Target, the BRCT domain of DNA ligase from Mycoplasmopsis pulmonis: IQSTKLENKTFLITGTLEKPRDFYKNLIIQNGGIISSSISKKLDYLIVGQNPGSKEKKAMELNIKIIDEEFLKKMLE

Starting binder, a nanobody (VHH): QLQLVESGGGLVQAGGSMRLSCAASRNSDIGAMGWHRQAPGKQRELVAKIVLKYIYYADSVKGRFTISRDNTKNTVYLQMNSLKVEDTAVYYCAAENFELGRTYWGQGTQVTVSS

Predicted starting complex, target first:
Amino acid sequence: IQSTKLENKTFLITGTLEKPRDFYKNLIIQNGGIISSSISKKLDYLIVGQNPGSKEKKAMELNIKIIDEEFLKKMLE
Amino acid sequence: QLQLVESGGGLVQAGGSMRLSCAASRNSDIGAMGWHRQAPGKQRELVAKIVLKYIYYADSVKGRFTISRDNTKNTVYLQMNSLKVEDTAVYYCAAENFELGRTYWGQGTQVTVSS
Repeated sequence: IQSTKLENKTFLITGTLEKPRDFYKNLIIQNGGIISSSISKKLDYLIVGQNPGSKEKKAMELNIKIIDEEFLKKMLE
Repeated sequence: QLQLVESGGGLVQAGGSMRLSCAASRNSDIGAMGWHRQAPGKQRELVAKIVLKYIYYADSVKGRFTISRDNTKNTVYLQMNSLKVEDTAVYYCAAENFELGRTYWGQGTQVTVSS
């Protein structure tokens, strides 16, 4: 673990980001975050890239925070 | 710290229109903005919300209400058309700071729709 900046926060990635998903998953884990496999009320953040599916609508309905790559990078600064 | 100032409420006849505004005192770190309402004796409910480019509307207002955001003015608007008596409520602006995990609320503005 490189830091605790994302400790106790859960993330799910949807769509296409600038770099491969594994890059961002590892970055999140290295900073104390948790990768979720599905969208649920327990999810803290949905990271959206290009051409996302329908997960954004469900996230809005479940009041899950929708963020982009830029916001994730800001959290790690 | 973050302050929200609502305006635009009041009395309107059924079938009429009204526009609400909500200005935020600063733009930084706001992940979502939206409107909630609370009718007498009911729980506060989400009416409309903007997150990034995504917009959500409650089913009860779809096609009648339009939310928009002017990021240069840190302002969110709710255009309410074809108003019904059932839309009578106190309307609250909300802004969410995702980093702090905090929701900031406006003071509320009364919207009353008369028959």

The site spans the target's strand residues Tyr45, Val48 and Lys65 to Ile67, its helix residues Glu56, Met60, Glu61, Phe71, Lys74 and Met75, and nearby loops. The binder's CDR2 lies over the Met60 and Ile66 patch, CDR3 meets the Ile67 and Phe71 patch, and CDR1 reaches target Lys74. Numbering runs sequentially along each chain, without an antibody scheme.

All structures and binding effects here are computed, not measured, and may be mistaken. Each candidate is compared with the parent sequence, the best design up to that point.

V51F, in CDR2, ranks lower than the starting sequence. Binder Val51 rests against target Met60 and Ile66, and with phenylalanine there the complex cannot be modelled reliably. The ring may be too large for the space that valine fills.

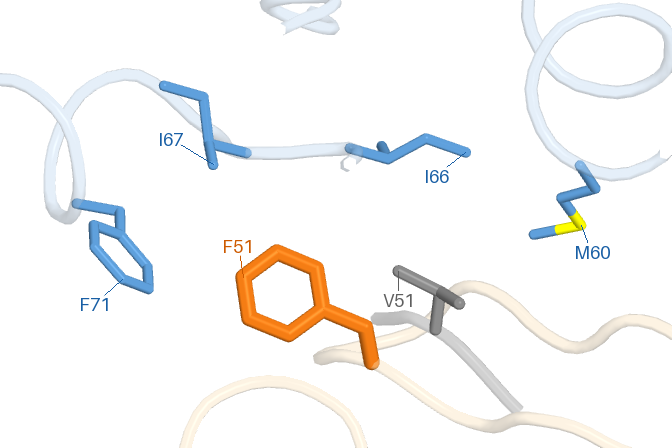
V51F near target Met60, Ile66, Ile67 and Phe71, with the old side chain gray, the new one orange and target residues blue. Dashes in these pictures mark polar contacts in a single prediction; the text counts only contacts that most of the models share.

K49V, also in CDR2, is predicted to be very damaging. Binder Lys49 lies against target Met60 and hydrogen-bonds to Asn63, whereas the valine candidate has no dependable placement. Valine lacks both lysine's reach and its polar tip, and either could matter.

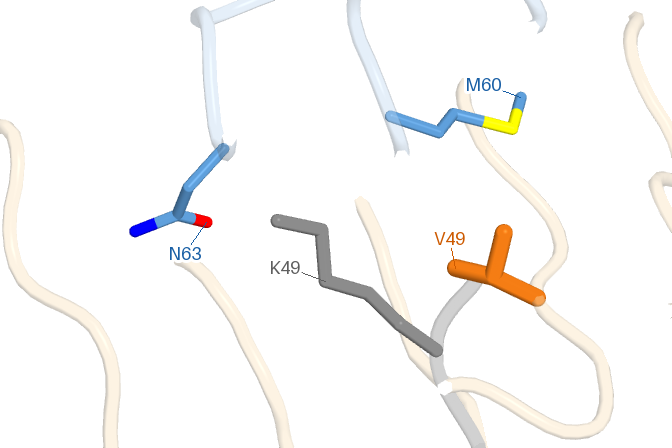
K49V with target Met60 and Asn63.

The CDR2 swap Y56K ranks far higher and is carried forward. Binder Tyr56 leans on target Met60, while lysine only grazes Met60 and Glu61. Elsewhere, binder Tyr54 takes up contact with Met60 as Lys49 loses it, binder Phe98 gains a backbone hydrogen bond to target Lys65, and binder Glu99 meets target Met75. Removing the ring may let the interface settle, and a positive charge may suit the vicinity of Glu61, although no salt bridge appears.

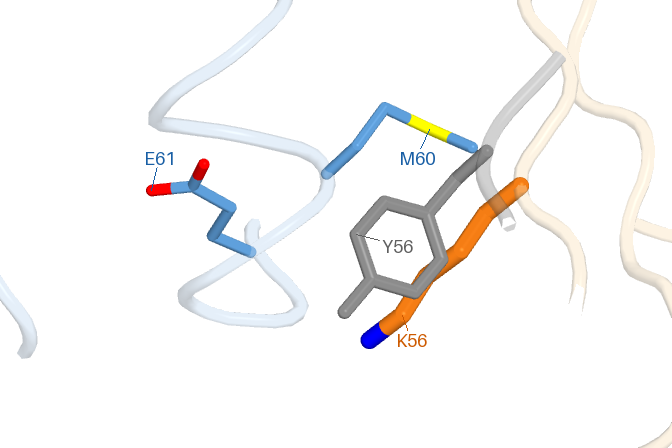
Y56K with target Met60 and Glu61.

With L52Y in CDR2, the nanobody is predicted to bind much more weakly. Binder Leu52 sits on target Ile66, Ile67 and Asp68, and the tyrosine version yields no trustworthy arrangement. A long, rigid ring probably fits this stretch less well than leucine does.

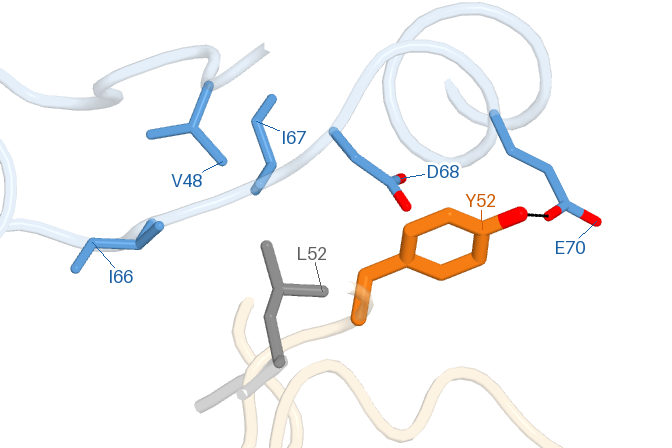
L52Y beside target Val48, Ile66, Ile67, Asp68 and Glu70.

F98Y, in CDR3, ranks lower. Both rings contact target Lys65, Ile67 and Phe71, but tyrosine trades the backbone hydrogen bonds to target Tyr45 and Lys65 for packing against Tyr45 and a hydrogen bond to the Ile66 backbone. Binder Tyr54 gains target Val48, while binder Leu52 and Glu99 lose Ile66 and Met75, respectively. The new interactions apparently do not repay the disturbance.

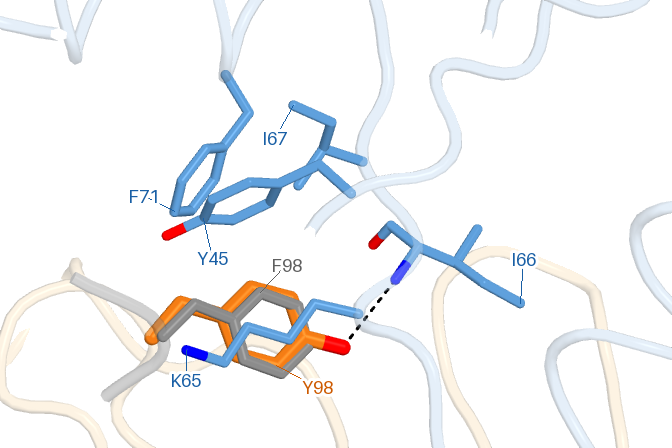
F98Y among target Tyr45, Lys65, Ile66, Ile67 and Phe71.

V51Y is predicted to be strongly damaging. In place of valine's fit against target Met60 and Ile66, no clear binding mode emerges. Together with the phenylalanine result, this suggests that binder position 51 has little room for an aromatic ring.

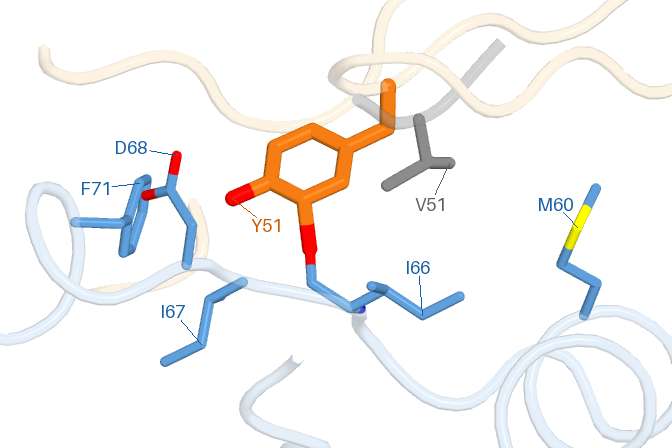
V51Y near target Met60, Ile66, Ile67, Asp68 and Phe71.

The K56V candidate is predicted to bind more weakly. Valine packs against target Met60, as the original tyrosine does, where lysine only brushes Met60 and Glu61. Since both uncharged residues rank below lysine, charge or flexibility seems more useful here than close packing.

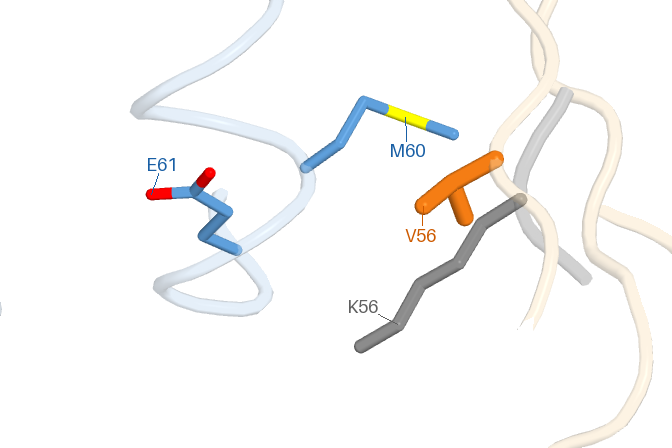
K56V with target Met60 and Glu61.

I55T, in CDR2, is predicted to be advantageous and joins Y56K in the parent sequence. Isoleucine and threonine both make only glancing contact with target Met60, so the contacts do not explain the gain. A smaller, more polar residue may simply suit this peripheral position.

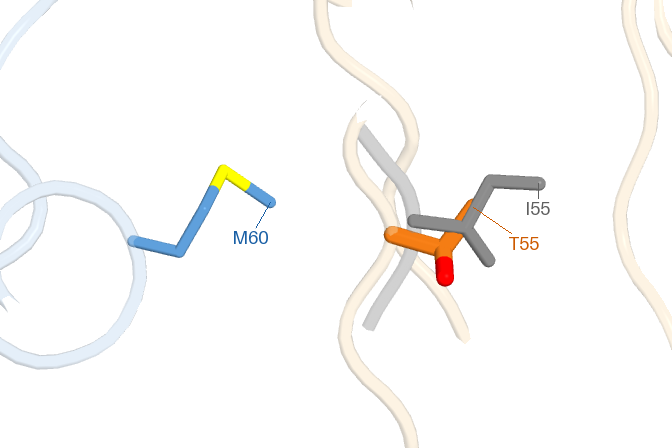
I55T with target Met60.

Y54R, in CDR2, ranks far lower. Binder Tyr54 covers target Glu56, Met60 and Ile66. Arginine keeps Glu56 and Met60 and forms a salt bridge with the glutamate, but lets go of Ile66. The charge pair appears to be a poor substitute for a ring over that hydrophobic surface.

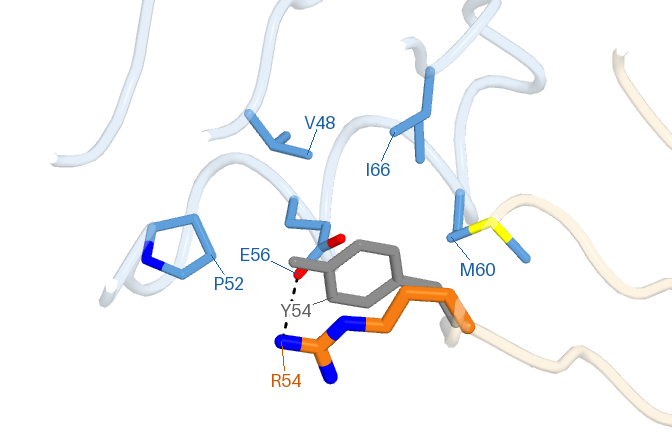
Y54R among target Val48, Pro52, Glu56, Met60 and Ile66.

F98Y, now in a parent sequence carrying Thr55, again ranks lower. This time tyrosine reproduces phenylalanine's contacts with target Tyr45, Lys65, Ile67 and Phe71, including the backbone hydrogen bond to Lys65. Binder Leu52 loses target Ile66 in both F98Y candidates, hinting that the added hydroxyl disturbs neighbouring packing.

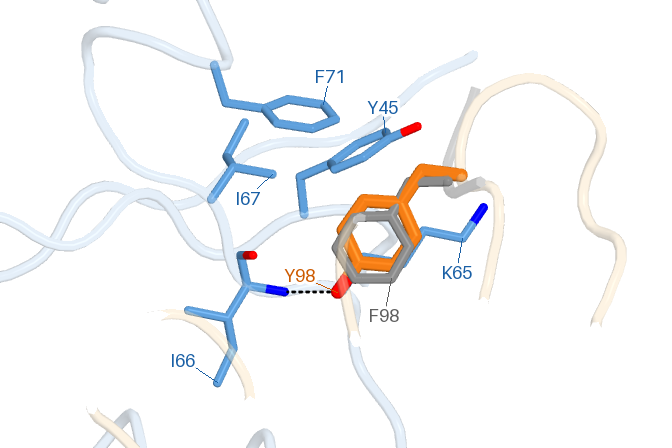
F98Y with target Tyr45, Lys65, Ile66, Ile67 and Phe71.

Y54K is predicted to bind far more weakly. Like arginine, lysine stays against target Glu56 and Met60 and gives up Ile66, here without even a salt bridge. The nearby glutamate does not seem to make this a good place for a positive charge.

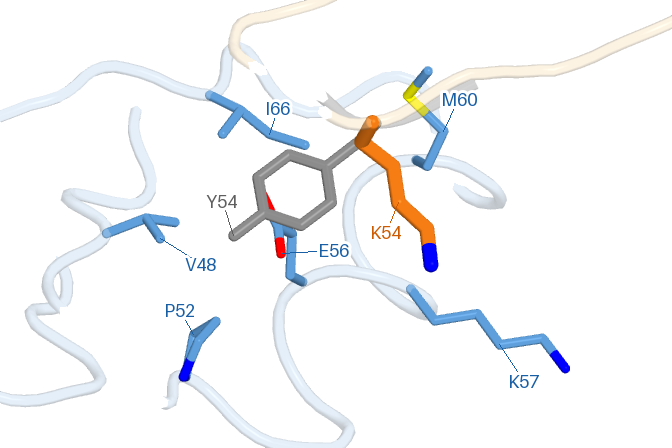
Y54K among target Val48, Pro52, Glu56, Lys57, Met60 and Ile66.

The Y54W swap ranks lower. Tryptophan retains tyrosine's contacts with target Glu56, Met60 and Ile66 and extends to Pro52. The contacts alone do not account for the drop, though the larger ring system may sit less comfortably.

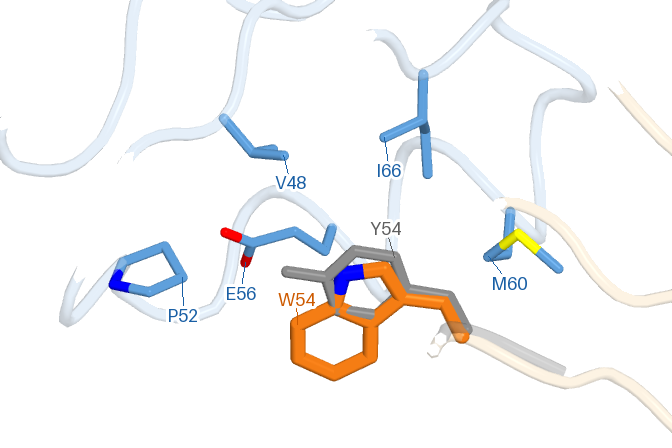
Y54W beside target Val48, Pro52, Glu56, Met60 and Ile66.

F98Q is predicted to be highly damaging. Glutamine touches target Phe71 and makes a backbone hydrogen bond to Tyr45, but phenylalanine's packing against Tyr45, Lys65 and Ile67 is gone, as is the bond to Lys65. A polar amide is probably ill suited to this largely nonpolar surface.

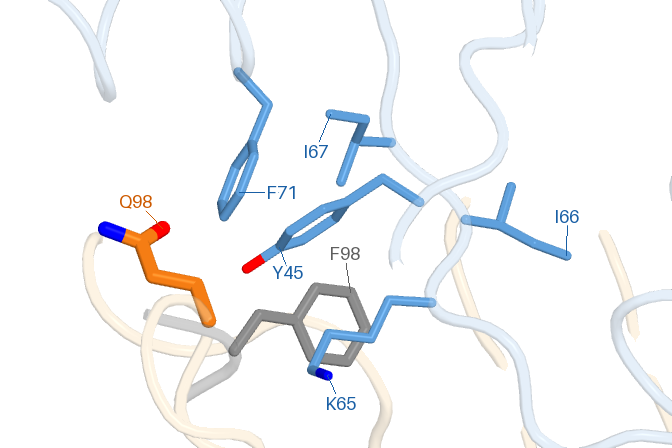
F98Q among target Tyr45, Lys65, Ile66, Ile67 and Phe71.

Y54F is predicted to be tolerated, ranking about level with the parent sequence, which keeps its tyrosine. Phenylalanine holds target Glu56, Met60 and Ile66 and adds Val48. This implies that the ring does the work and the hydroxyl is dispensable.

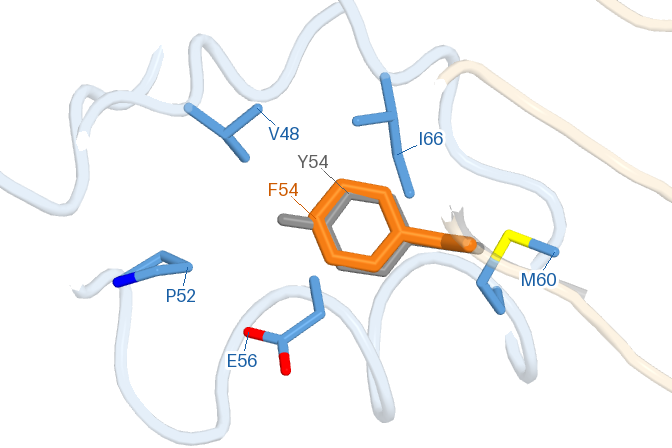
Y54F with target Val48, Pro52, Glu56, Met60 and Ile66.

With Y54M, the candidate ranks lower. Methionine reaches target Glu56 and Met60 but, unlike tyrosine, misses Ile66. The penalty is milder than with arginine or lysine, so hydrophobic character seems to help without fully replacing the flat ring.

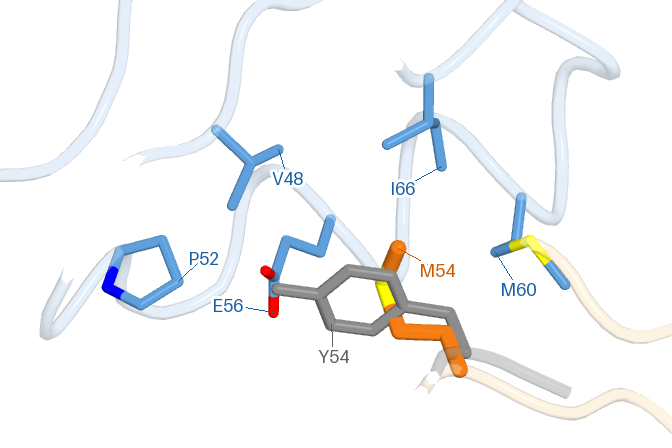
Y54M near target Val48, Pro52, Glu56, Met60 and Ile66.

L52Y, repeated with Thr55 present, again ranks far lower. Leucine's seat on target Ile66, Ile67 and Asp68 gives way to a complex too uncertain to interpret. The apparent mismatch thus persists with either residue at binder position 55.

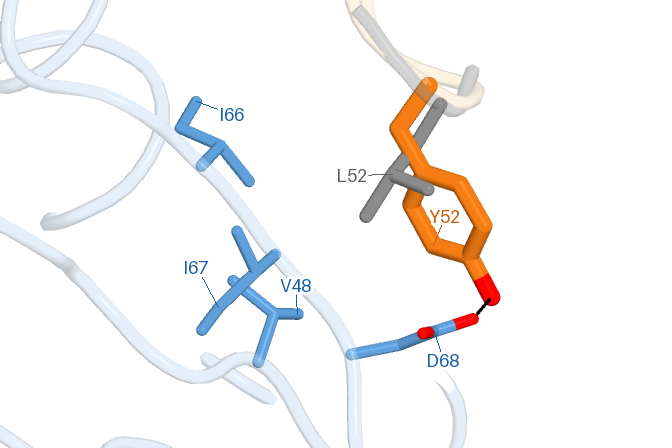
L52Y beside target Val48, Ile66, Ile67 and Asp68.

S28E, in CDR1, is predicted to be neutral and is not carried forward. Binder Ser28 only skims target Lys74, and glutamate finds no lasting partner on the target. Its side chain probably faces solvent, where the added charge has little effect.

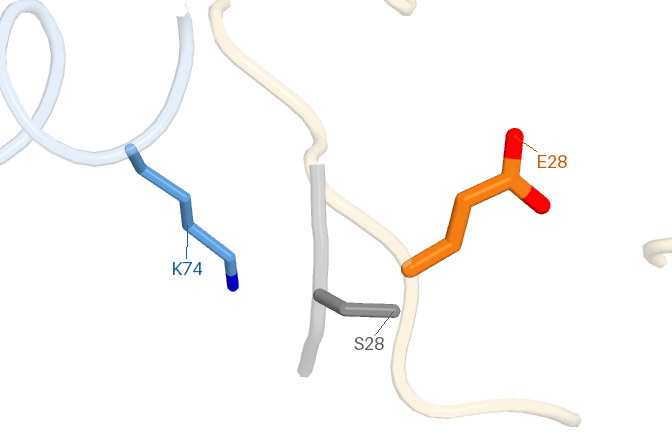
S28E with target Lys74.

The CDR1 candidate D29F is predicted to bind more tightly and becomes the parent sequence. Binder Asp29 forms a salt bridge with target Lys74, whereas phenylalanine lies against Phe71, Lys74 and Met75. Meanwhile binder Phe98 loses its packing against target Tyr45 and its backbone bond to Lys65, and binder Glu99 leaves Met75. Covering the nonpolar face of this helix, including the lysine's hydrocarbon stem, appears to outweigh those losses and the salt bridge.

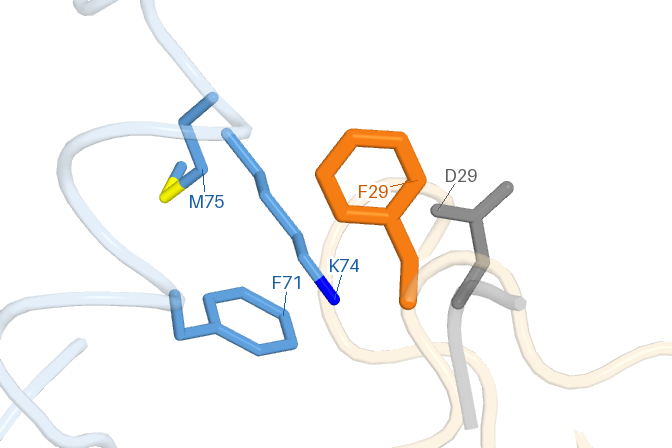
D29F with target Phe71, Lys74 and Met75.

F98V ranks far lower. Valine preserves the backbone hydrogen bond to target Tyr45 and the contacts with Lys65 and Phe71, but loses Ile67. Binder Tyr54 also shifts from target Met60 to Val48, and binder Lys49 returns to Met60. Glutamine misses Ile67 as well, which suggests that position 98 needs enough nonpolar reach to cover it.

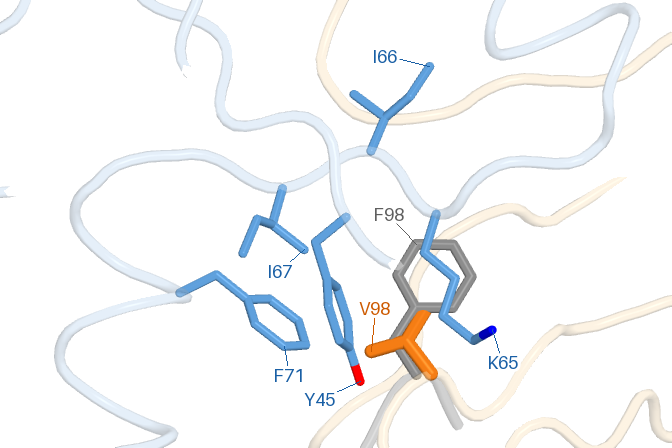
F98V among target Tyr45, Lys65, Ile66, Ile67 and Phe71.

The best design overall carries D29F/I55T/Y56K, ranks far higher than the start and has a confidently predicted interface: QLQLVESGGGLVQAGGSMRLSCAASRNSFIGAMGWHRQAPGKQRELVAKIVLKYTKYADSVKGRFTISRDNTKNTVYLQMNSLKVEDTAVYYCAAENFELGRTYWGQGTQVTVSS

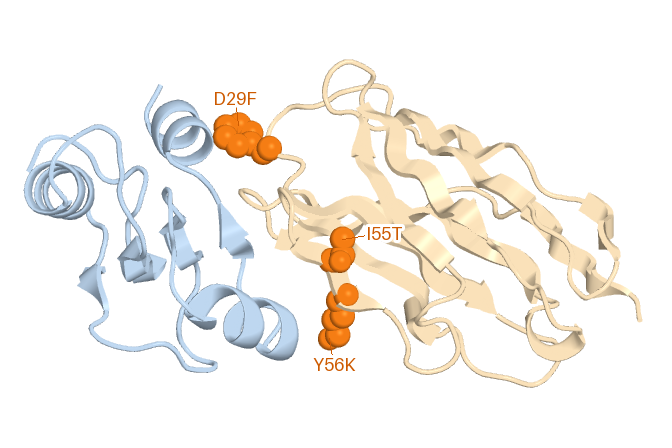
The whole final complex, with the target pale blue, the binder pale orange and the D29F/I55T/Y56K side chains as orange spheres.

The predictions favor a binder that covers the target's Met60, Ile66, Ile67 and Phe71 with closely sized hydrophobic side chains. In the binder's CDR2, that means aliphatic Val51 and Leu52, with tyrosine or phenylalanine at 54 to span target Met60 and Ile66, while binder Lys49 supplies a hydrogen bond to target Asn63. Phenylalanine is preferred at binder position 98, against target Lys65, Ile67 and Phe71, and at 29, against target Phe71, Lys74 and Met75. At the edge of the interface, the binder fares better with polar Thr55 and Lys56, although neither makes much contact.

The swaps they disfavor are valine at binder position 49, aromatic rings at 51, tyrosine at 52, positive charges, methionine or tryptophan at 54, tyrosine or valine at 56, and tyrosine, glutamine or valine at 98. At both 29 and 54, a well-fitted ring is predicted to serve better than a salt bridge.